The target is a DUF86 domain-containing protein from the PVC group: MSERSSAVLIEDMREALQKIFVYTEGLSEKDFLSNEMVIDAVLRNFEVLGEAASKLPDGLKSEHNAIEWHKLIGIRNRPIHGYFGVSSAIVWQTISNDLPIVREQLEHLA

Our starting binder is a nanobody, numbered sequentially along its chain: QVQLVESGGGLVQAGDSLRLACAASGITDDILNTGWFRQAPGKEREYIARINTFLGLTYYADSVKGRYTISRDNAKNTAYLQMNSLKPEDTANYYCAANLAGRGGYFDEDNVYWGQGTQVTVSS

Structure prediction before any mutation:
Amino acid sequence: MSERSSAVLIEDMREALQKIFVYTEGLSEKDFLSNEMVIDAVLRNFEVLGEAASKLPDGLKSEHNAIEWHKLIGIRNRPIHGYFGVSSAIVWQTISNDLPIVREQLEHLA
Amino acid sequence: QVQLVESGGGLVQAGDSLRLACAASGITDDILNTGWFRQAPGKEREYIARINTFLGLTYYADSVKGRYTISRDNAKNTAYLQMNSLKPEDTANYYCAANLAGRGGYFDEDNVYWGQGTQVTVSS
């Protein structure tokens, strides 16, 4: 496992988060809930985030244990793809209120 | 619309563990957070933990951090509170709470559903 592999994975995580924020920028909750394409793009980027986190070396994750790594990795196993109406409001409020904490945590990685 | 039923309370000795469960039923599609509060006799209700239903991010009051763990089984619409190293000071009526997405703030009076409570008594 090379330094390049970890750096690429960290960049993939940061890019996935950036895409989520970019895709939702300027939207109201009502706009988001009515836009199936944006919802799908957001959900895909959550999956990318979790997959990249799953591949990071355990040593790196141990050094940054304030991050709930198992929760980020677990996103891959929490499909909301069959539950867009009600789940979309939950997704929106999570992006708005909780996800900035995750972004801040990832900015402090290597 | 949403009904919460707690279980798992009881009488235990200091140092013991207990696991509380909170089963949600009814129209549960919009539950954003499930949390736990407790109220000891003569005291105000204390917020102790919550879990987000989408990412599973967790939050703990300082008084229980490191001793309590909140978790959720999304398939069963059930949240759990694992309580370890219990102290007599943890004696209280424990209430499950839920708030819905698209409403006011987290667990505000207008955006909270309460369970009926389950008593935990920790003897010395």

Every structure and binding outcome here is a computational estimate, and none has been measured.

The first mutant gives the nanobody leucine in place of Phe54 in CDR2, with threonine in place of Tyr106 and isoleucine in place of Asp108 in CDR3. It underperforms the start in silico. Two aromatic rings and a charge are gone, but neither molecule can be placed reliably on the target, so contacts cannot tell us why. The start remains the working design.

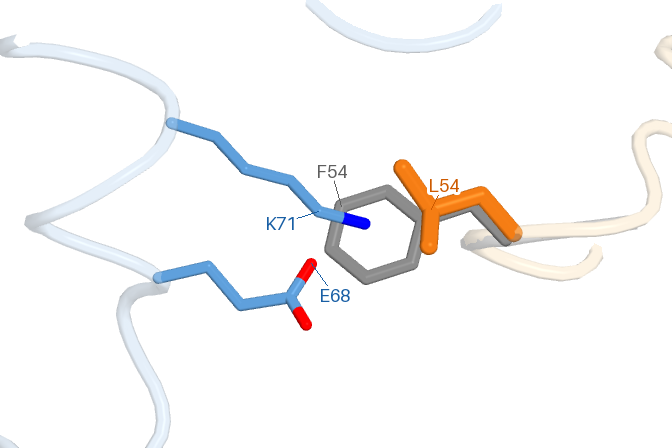
Leucine (orange) in place of Phe54 (gray), with target Glu68 and Lys71 (blue) and the old binder laid onto the new pose. Here and below, any dashes link polar atoms that lie close in one sampled model; the discussion ignores those that don't recur across predictions.

Next comes valine in place of Thr53, again with leucine in place of Phe54. Predicted affinity is lower. This stretch of CDR2 loses a hydroxyl and a ring, and we still have no trustworthy complex to interpret.

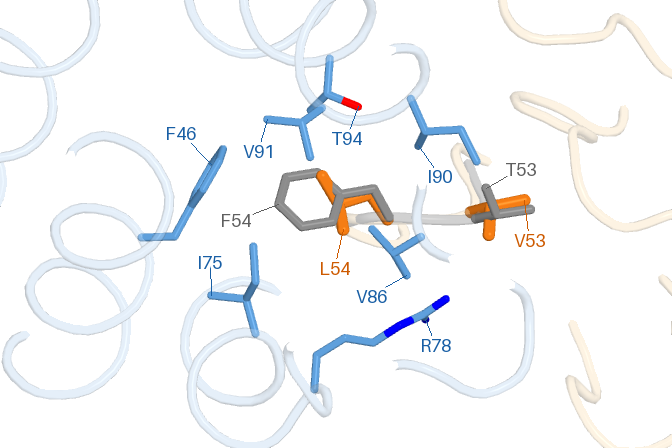
Valine and leucine in place of Thr53 and Phe54, with target Phe46, Arg78, Val91 and Thr94.

Now take methionine in place of Asp30, glutamate in place of Gly56 and asparagine in place of Ala101, one swap in each binding loop. Together they are predicted to weaken binding. The nanobody's position stays uncertain, leaving the loss unexplained.

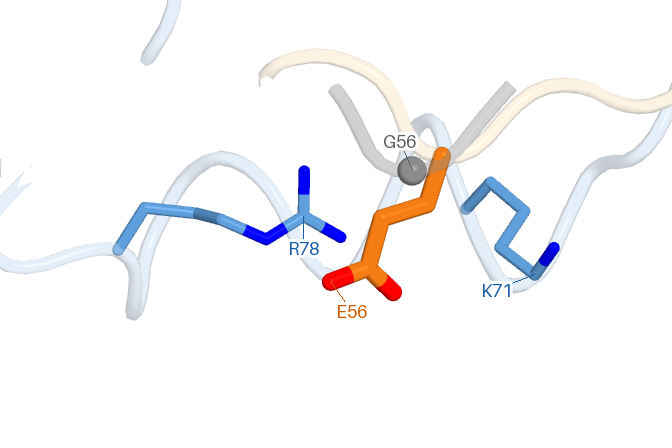
Glutamate in place of Gly56, with target Lys71 and Arg78.

The next mutant has serine in place of Leu32, leucine in place of Phe54 and serine in place of Gly102. The modelled interaction gets much stronger, and a well-defined complex appears. The binder's Leu54 nestles against target Phe46, Val91 and Thr94, a largely nonpolar patch suited to leucine, while its backbone hydrogen-bonds to target Arg78. Binder Ser32 rests against target Gln93, and Ser102 finds no lasting partner. Since Leu54 also appeared in two losing mutants, one or both serines probably matter. This becomes the working design.

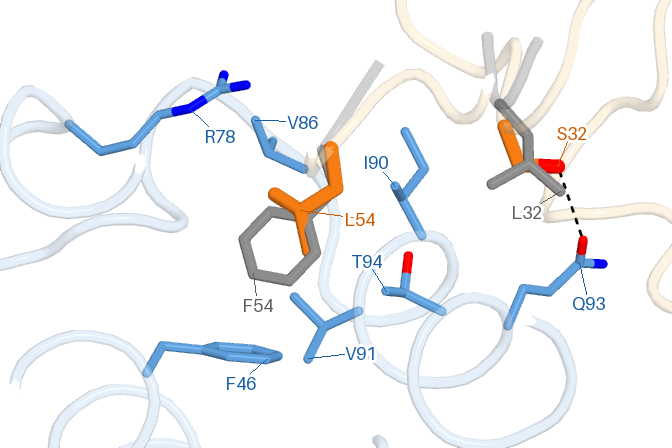
Serine and leucine in place of Leu32 and Phe54, with target Phe46, Arg78, Val91, Gln93 and Thr94.

On that background, we have arginine in place of Leu57, asparagine in place of Tyr59 and glutamine in place of Asn99. Predicted affinity is far lower, and the complex loses its definition. Leu57 had lain against target Glu68, Lys71 and Leu72, while Tyr59 hydrogen-bonded to target Asp98 and touched Ile101. Asn99 only grazed target Gln93. Arginine may be unwelcome beside the lysine, and asparagine may lack tyrosine's reach.

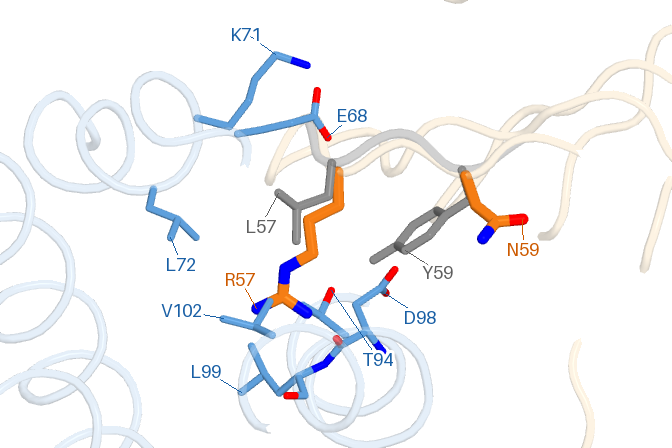
Arginine and asparagine in place of Leu57 and Tyr59, overlaid on the earlier pose with target Glu68, Lys71 and Asp98.

What about leucine in place of Ile31, arginine in place of Ala101 and phenylalanine in place of Gly104? This mutant underperforms badly in silico, with no dependable placement. Ile31 and Gly104 only brushed the target, but Ala101 sat against target Ala89 and Ile90. That nonpolar spot plausibly suits a methyl group better than a long, charged side chain.

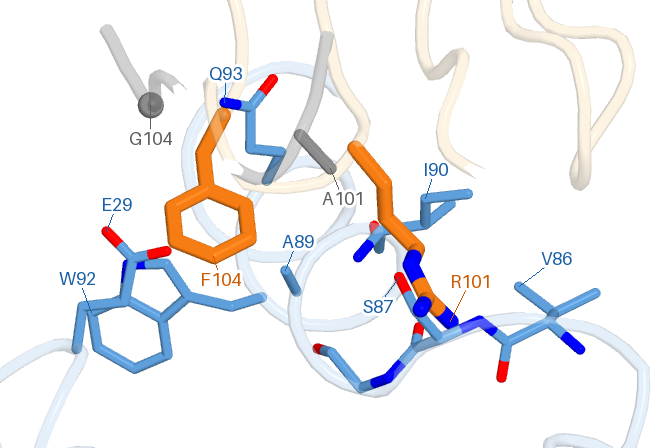
Arginine and phenylalanine in place of Ala101 and Gly104, overlaid on the earlier pose with target Ala89, Ile90 and Gln93.

Now we combine valine in place of Thr53, threonine in place of Tyr106 and isoleucine in place of Asp108. The set is predicted to improve binding and joins the working design. The contacts do not explain why: Val53 keeps the backbone hydrogen bond to target Arg78, Thr106 touches target Asn97 less than tyrosine did, and position 108 has no steady contact either way. All three swaps appeared earlier in losing mutants, so a swap's company seems to matter.

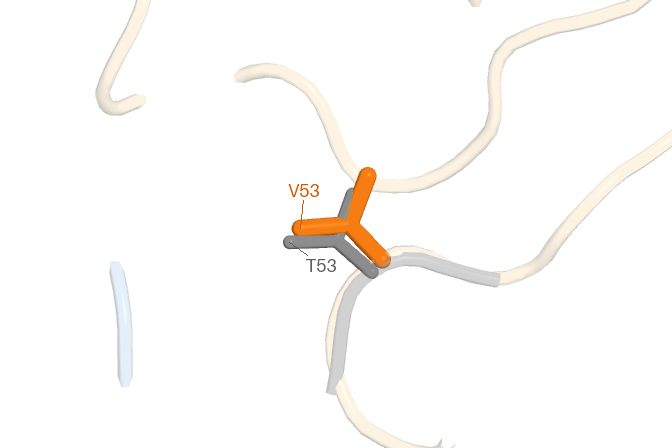
Valine in place of the binder's Thr53.

Then come leucine in place of Ser32, aspartate in place of Asn33 and glutamine in place of Glu109. The modelled interaction gets much weaker, leaving no clear binding arrangement. Of the replaced residues, only Ser32 had steady contacts, with target Ile90 and Gln93. Leucine may be too bulky there, though the two charge changes could also contribute.

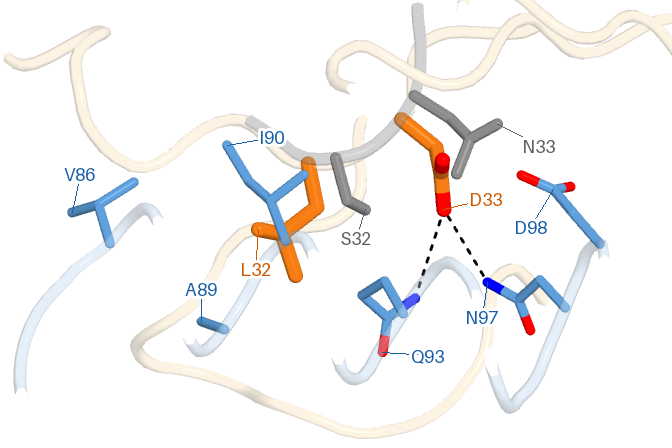
Leucine and aspartate in place of Ser32 and Asn33, with target Ile90, Gln93 and Asp98.

Consider glutamine in place of Leu55, threonine in place of Gly56 and methionine in place of Asn99. These are predicted to impair binding severely, and the docking becomes uncertain. Leu55 had leaned on target Ile75 and Thr94, Gly56 made a backbone hydrogen bond to target Lys71, and Asn99 skimmed target Gln93. A polar amide may be a poor partner for isoleucine, and threonine may strain the loop.

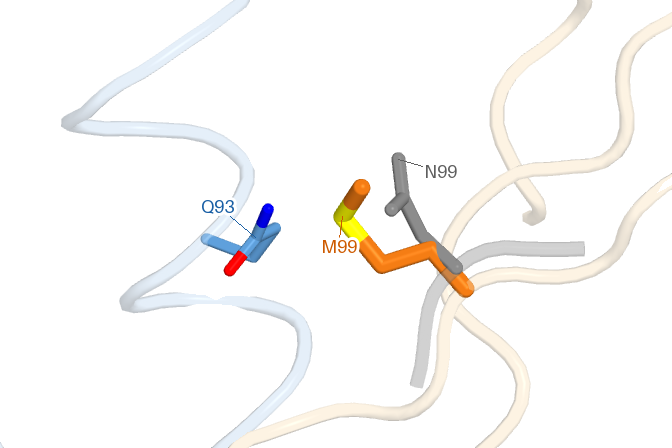
Methionine in place of Asn99, overlaid on the earlier pose with target Gln93.

Here is valine in place of both Gly56 and Gly104. Predicted affinity is much lower, with no convincing complex. Gly104 hardly reached target Gln93, whereas Gly56 held that backbone bond to target Lys71. Glycine can adopt backbone angles that branched valine resists, so either loop may have lost a shape it needs.

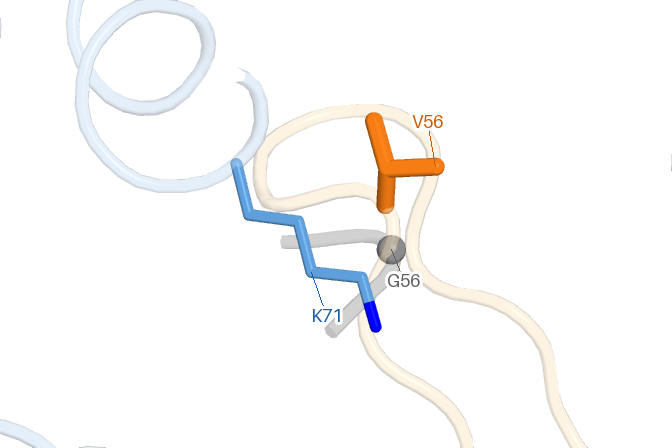
Valine in place of Gly56, with target Lys71.

The following mutant carries threonine in place of Val53, asparagine in place of Thr58 and threonine in place of Gly104. In silico it greatly underperforms, and its position is unresolved. Thr58 had hydrogen-bonded to target Glu68 through both backbone and side chain, a geometry asparagine may not reproduce. We cannot separate that from the reversal at 53 or the lost glycine.

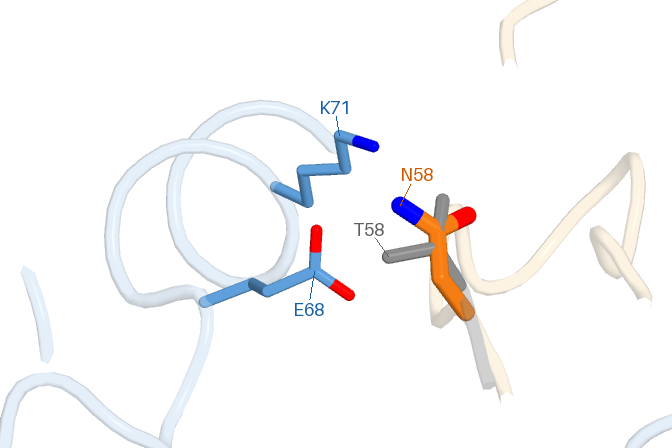
Asparagine in place of Thr58, overlaid on the earlier pose with target Glu68 and Lys71.

Within CDR2, we next see alanine in place of Leu54, leucine in place of Gly56 and valine in place of Thr58. Binding is predicted to weaken sharply, with no reliable fit. Alanine probably underfills the patch Leu54 covered on target Ile80, Val91 and Thr94. Valine matches threonine's shape but has no hydroxyl for target Glu68, and the flexible Gly56 is gone again.

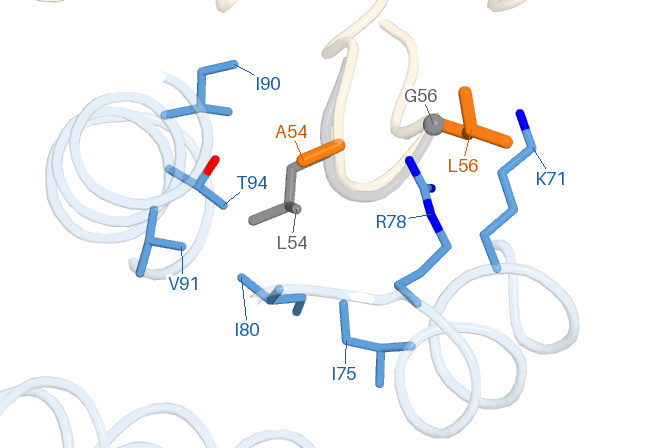
Alanine and leucine in place of Leu54 and Gly56, overlaid on the earlier pose with target Lys71, Ile80, Val91 and Thr94.

Now look at tryptophan in place of Ser32, tyrosine in place of Arg50 and asparagine in place of Tyr59. The modelled interaction gets far weaker and has no settled geometry. Arg50 had formed a salt bridge with target Asp98, and Tyr59 hydrogen-bonded to that same residue, so its negative charge may be left poorly partnered. Tryptophan could also crowd target Ile90 and Gln93, where serine fitted.

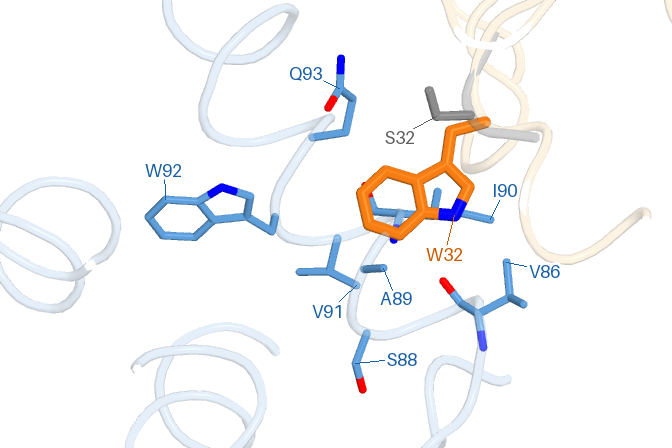
Tryptophan in place of Ser32, overlaid on the earlier pose with target Ile90 and Gln93.

Next is isoleucine in place of Leu55, with leucine in place of Asn99. This mutant outperforms the working design in silico and replaces it. Ile55 keeps the contacts with target Ile75 and Thr94 and adds Lys71, while Leu99 settles against target Gln93, which asparagine only grazed. Elsewhere, binder Ser32 gains a hydrogen bond to target Gln93, and binder Thr58 now presses against target Glu68. That suggests a snugger fit overall, though neither swap can take the credit alone.

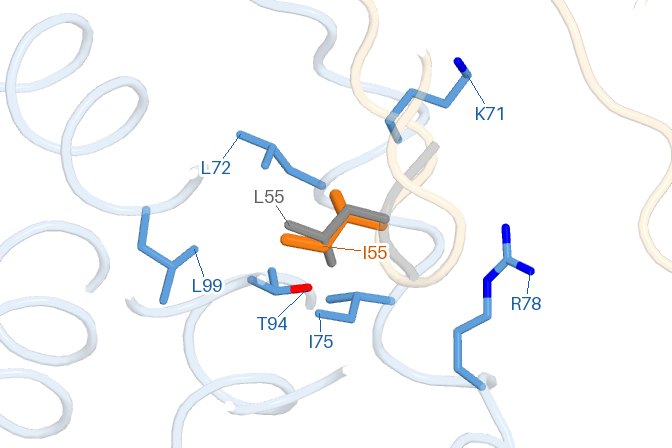
Isoleucine in place of Leu55, with target Lys71, Ile75 and Thr94.

We turn to tryptophan in place of Asp29, isoleucine in place of Asp30 and proline in place of Ala101. They are predicted to impair binding heavily, and no clear complex emerges. The aspartates had little or no target contact, so any role is probably indirect. Proline may bend CDR3 where alanine met target Ala89 and Ile90.

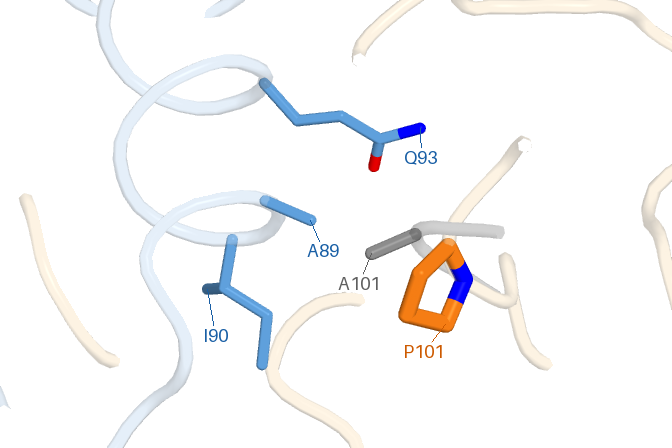
Proline in place of Ala101, overlaid on the earlier pose with target Ala89, Ile90 and Gln93.

Another mutant brings glutamate in place of Asn52, arginine in place of Tyr59 and aspartate in place of Gly104. Predicted affinity is far lower, and the placement is doubtful. Asn52 had hydrogen-bonded to target Thr94 and Asp98. Glutamate lacks its donor group and would probably repel that aspartate. Arginine could in principle pair with the acid, but it gives up the ring that lay against target Ile101.

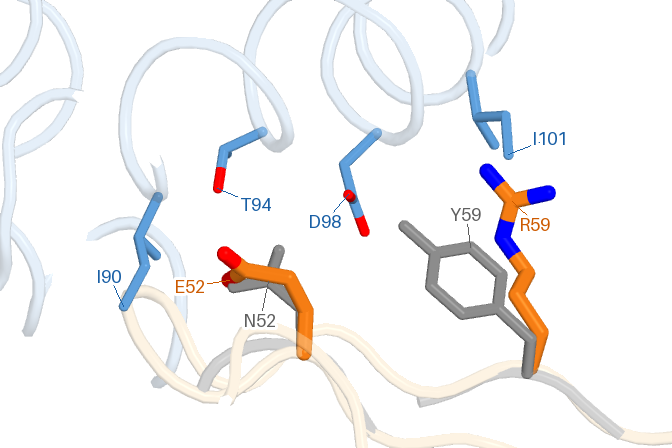
Glutamate and arginine in place of Asn52 and Tyr59, overlaid on the earlier pose with target Thr94, Asp98 and Ile101.

Then we have glutamine in place of Thr34, phenylalanine in place of Leu54 and glycine in place of Arg103. Predicted affinity is essentially unchanged, so the working design stays. Phe54 keeps leucine's backbone bond to target Arg78 and its contacts with target Ile80, Val86, Val91 and Thr94. It also lies against target Phe46 and Arg78, without a net gain for the mutant. Binder positions 34 and 103 have no steady contacts before or after. The patch apparently accepts either hydrophobic side chain.

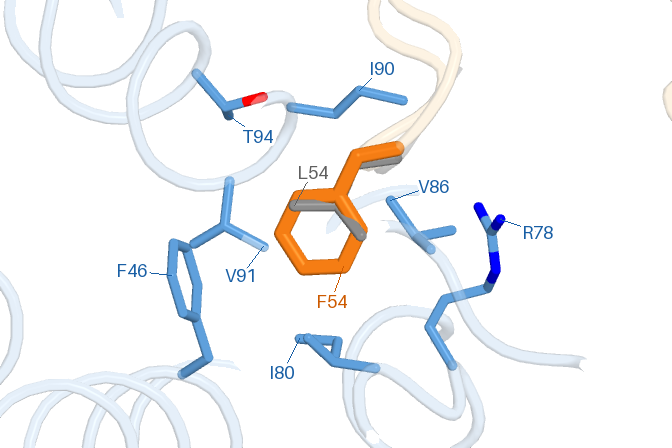
Phenylalanine in place of Leu54, with target Phe46, Arg78, Ile80, Val86, Val91 and Thr94.

Now take asparagine in place of Arg50, tyrosine in place of Gly56 and tryptophan in place of Leu57. The modelled interaction gets much weaker, with no credible docking. Neutral asparagine cannot keep the salt bridge to target Asp98, and two large rings may disrupt the stretch where Gly56 and Leu57 met target Lys71 and Glu68.

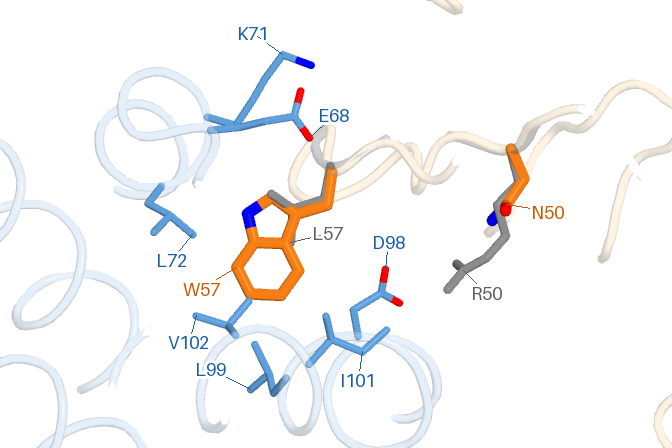
Asparagine and tryptophan in place of Arg50 and Leu57, overlaid on the earlier pose with target Glu68, Lys71 and Asp98.

The best design overall therefore carries Ser32, Val53, Leu54, Ile55, Leu99, Ser102, Thr106 and Ile108. It far outperforms the start in silico, with a confidently modelled interface. Its sequence is: QVQLVESGGGLVQAGDSLRLACAASGITDDISNTGWFRQAPGKEREYIARINVLIGLTYYADSVKGRYTISRDNAKNTAYLQMNSLKPEDTANYYCAALLASRGGTFIEDNVYWGQGTQVTVSS

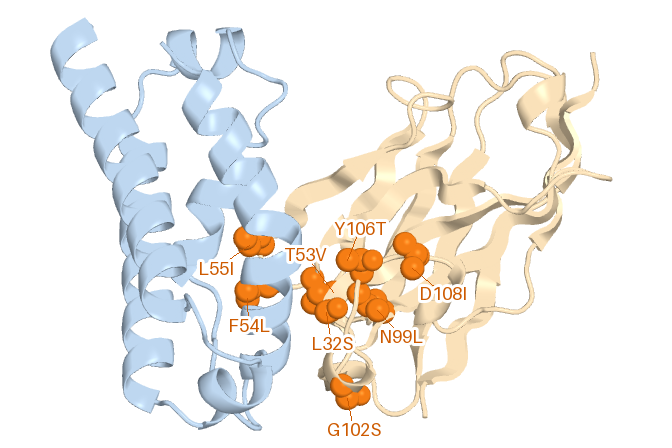
The whole final complex, with the target pale blue, the binder pale orange and side chains that differ from the start as orange spheres.

So what does this target want? The predictions favor an interface carried mainly by CDR2. On the nonpolar side, that means leucine or phenylalanine at binder position 54 against target Ile80, Val86 and Val91, and an aliphatic residue such as isoleucine at 55 against target Ile75. On the polar side, they favor binder Arg50, Asn52 and Tyr59, which offer positive charge and hydrogen bonds to target Asp98. Between these, the binder's Gly56 bonds through its backbone to target Lys71, while Leu57 and the hydroxyl-bearing Thr58 meet target Glu68.

In the other loops, they favor a small polar serine at 32 and leucine at 99 beside target Gln93, a compact alanine at 101 against target Ala89 and Ile90, and a backbone bond from Gly105 to target Asn97.

Because the swaps always came in groups, these preferences are inferences. Still, the predictions argue against bulk at binder positions 32 and 101, a tiny residue at 54, a polar one at 55, and replacing Gly56 or Gly104. They consistently favor keeping the binder's polar partners for target Glu68 and Asp98.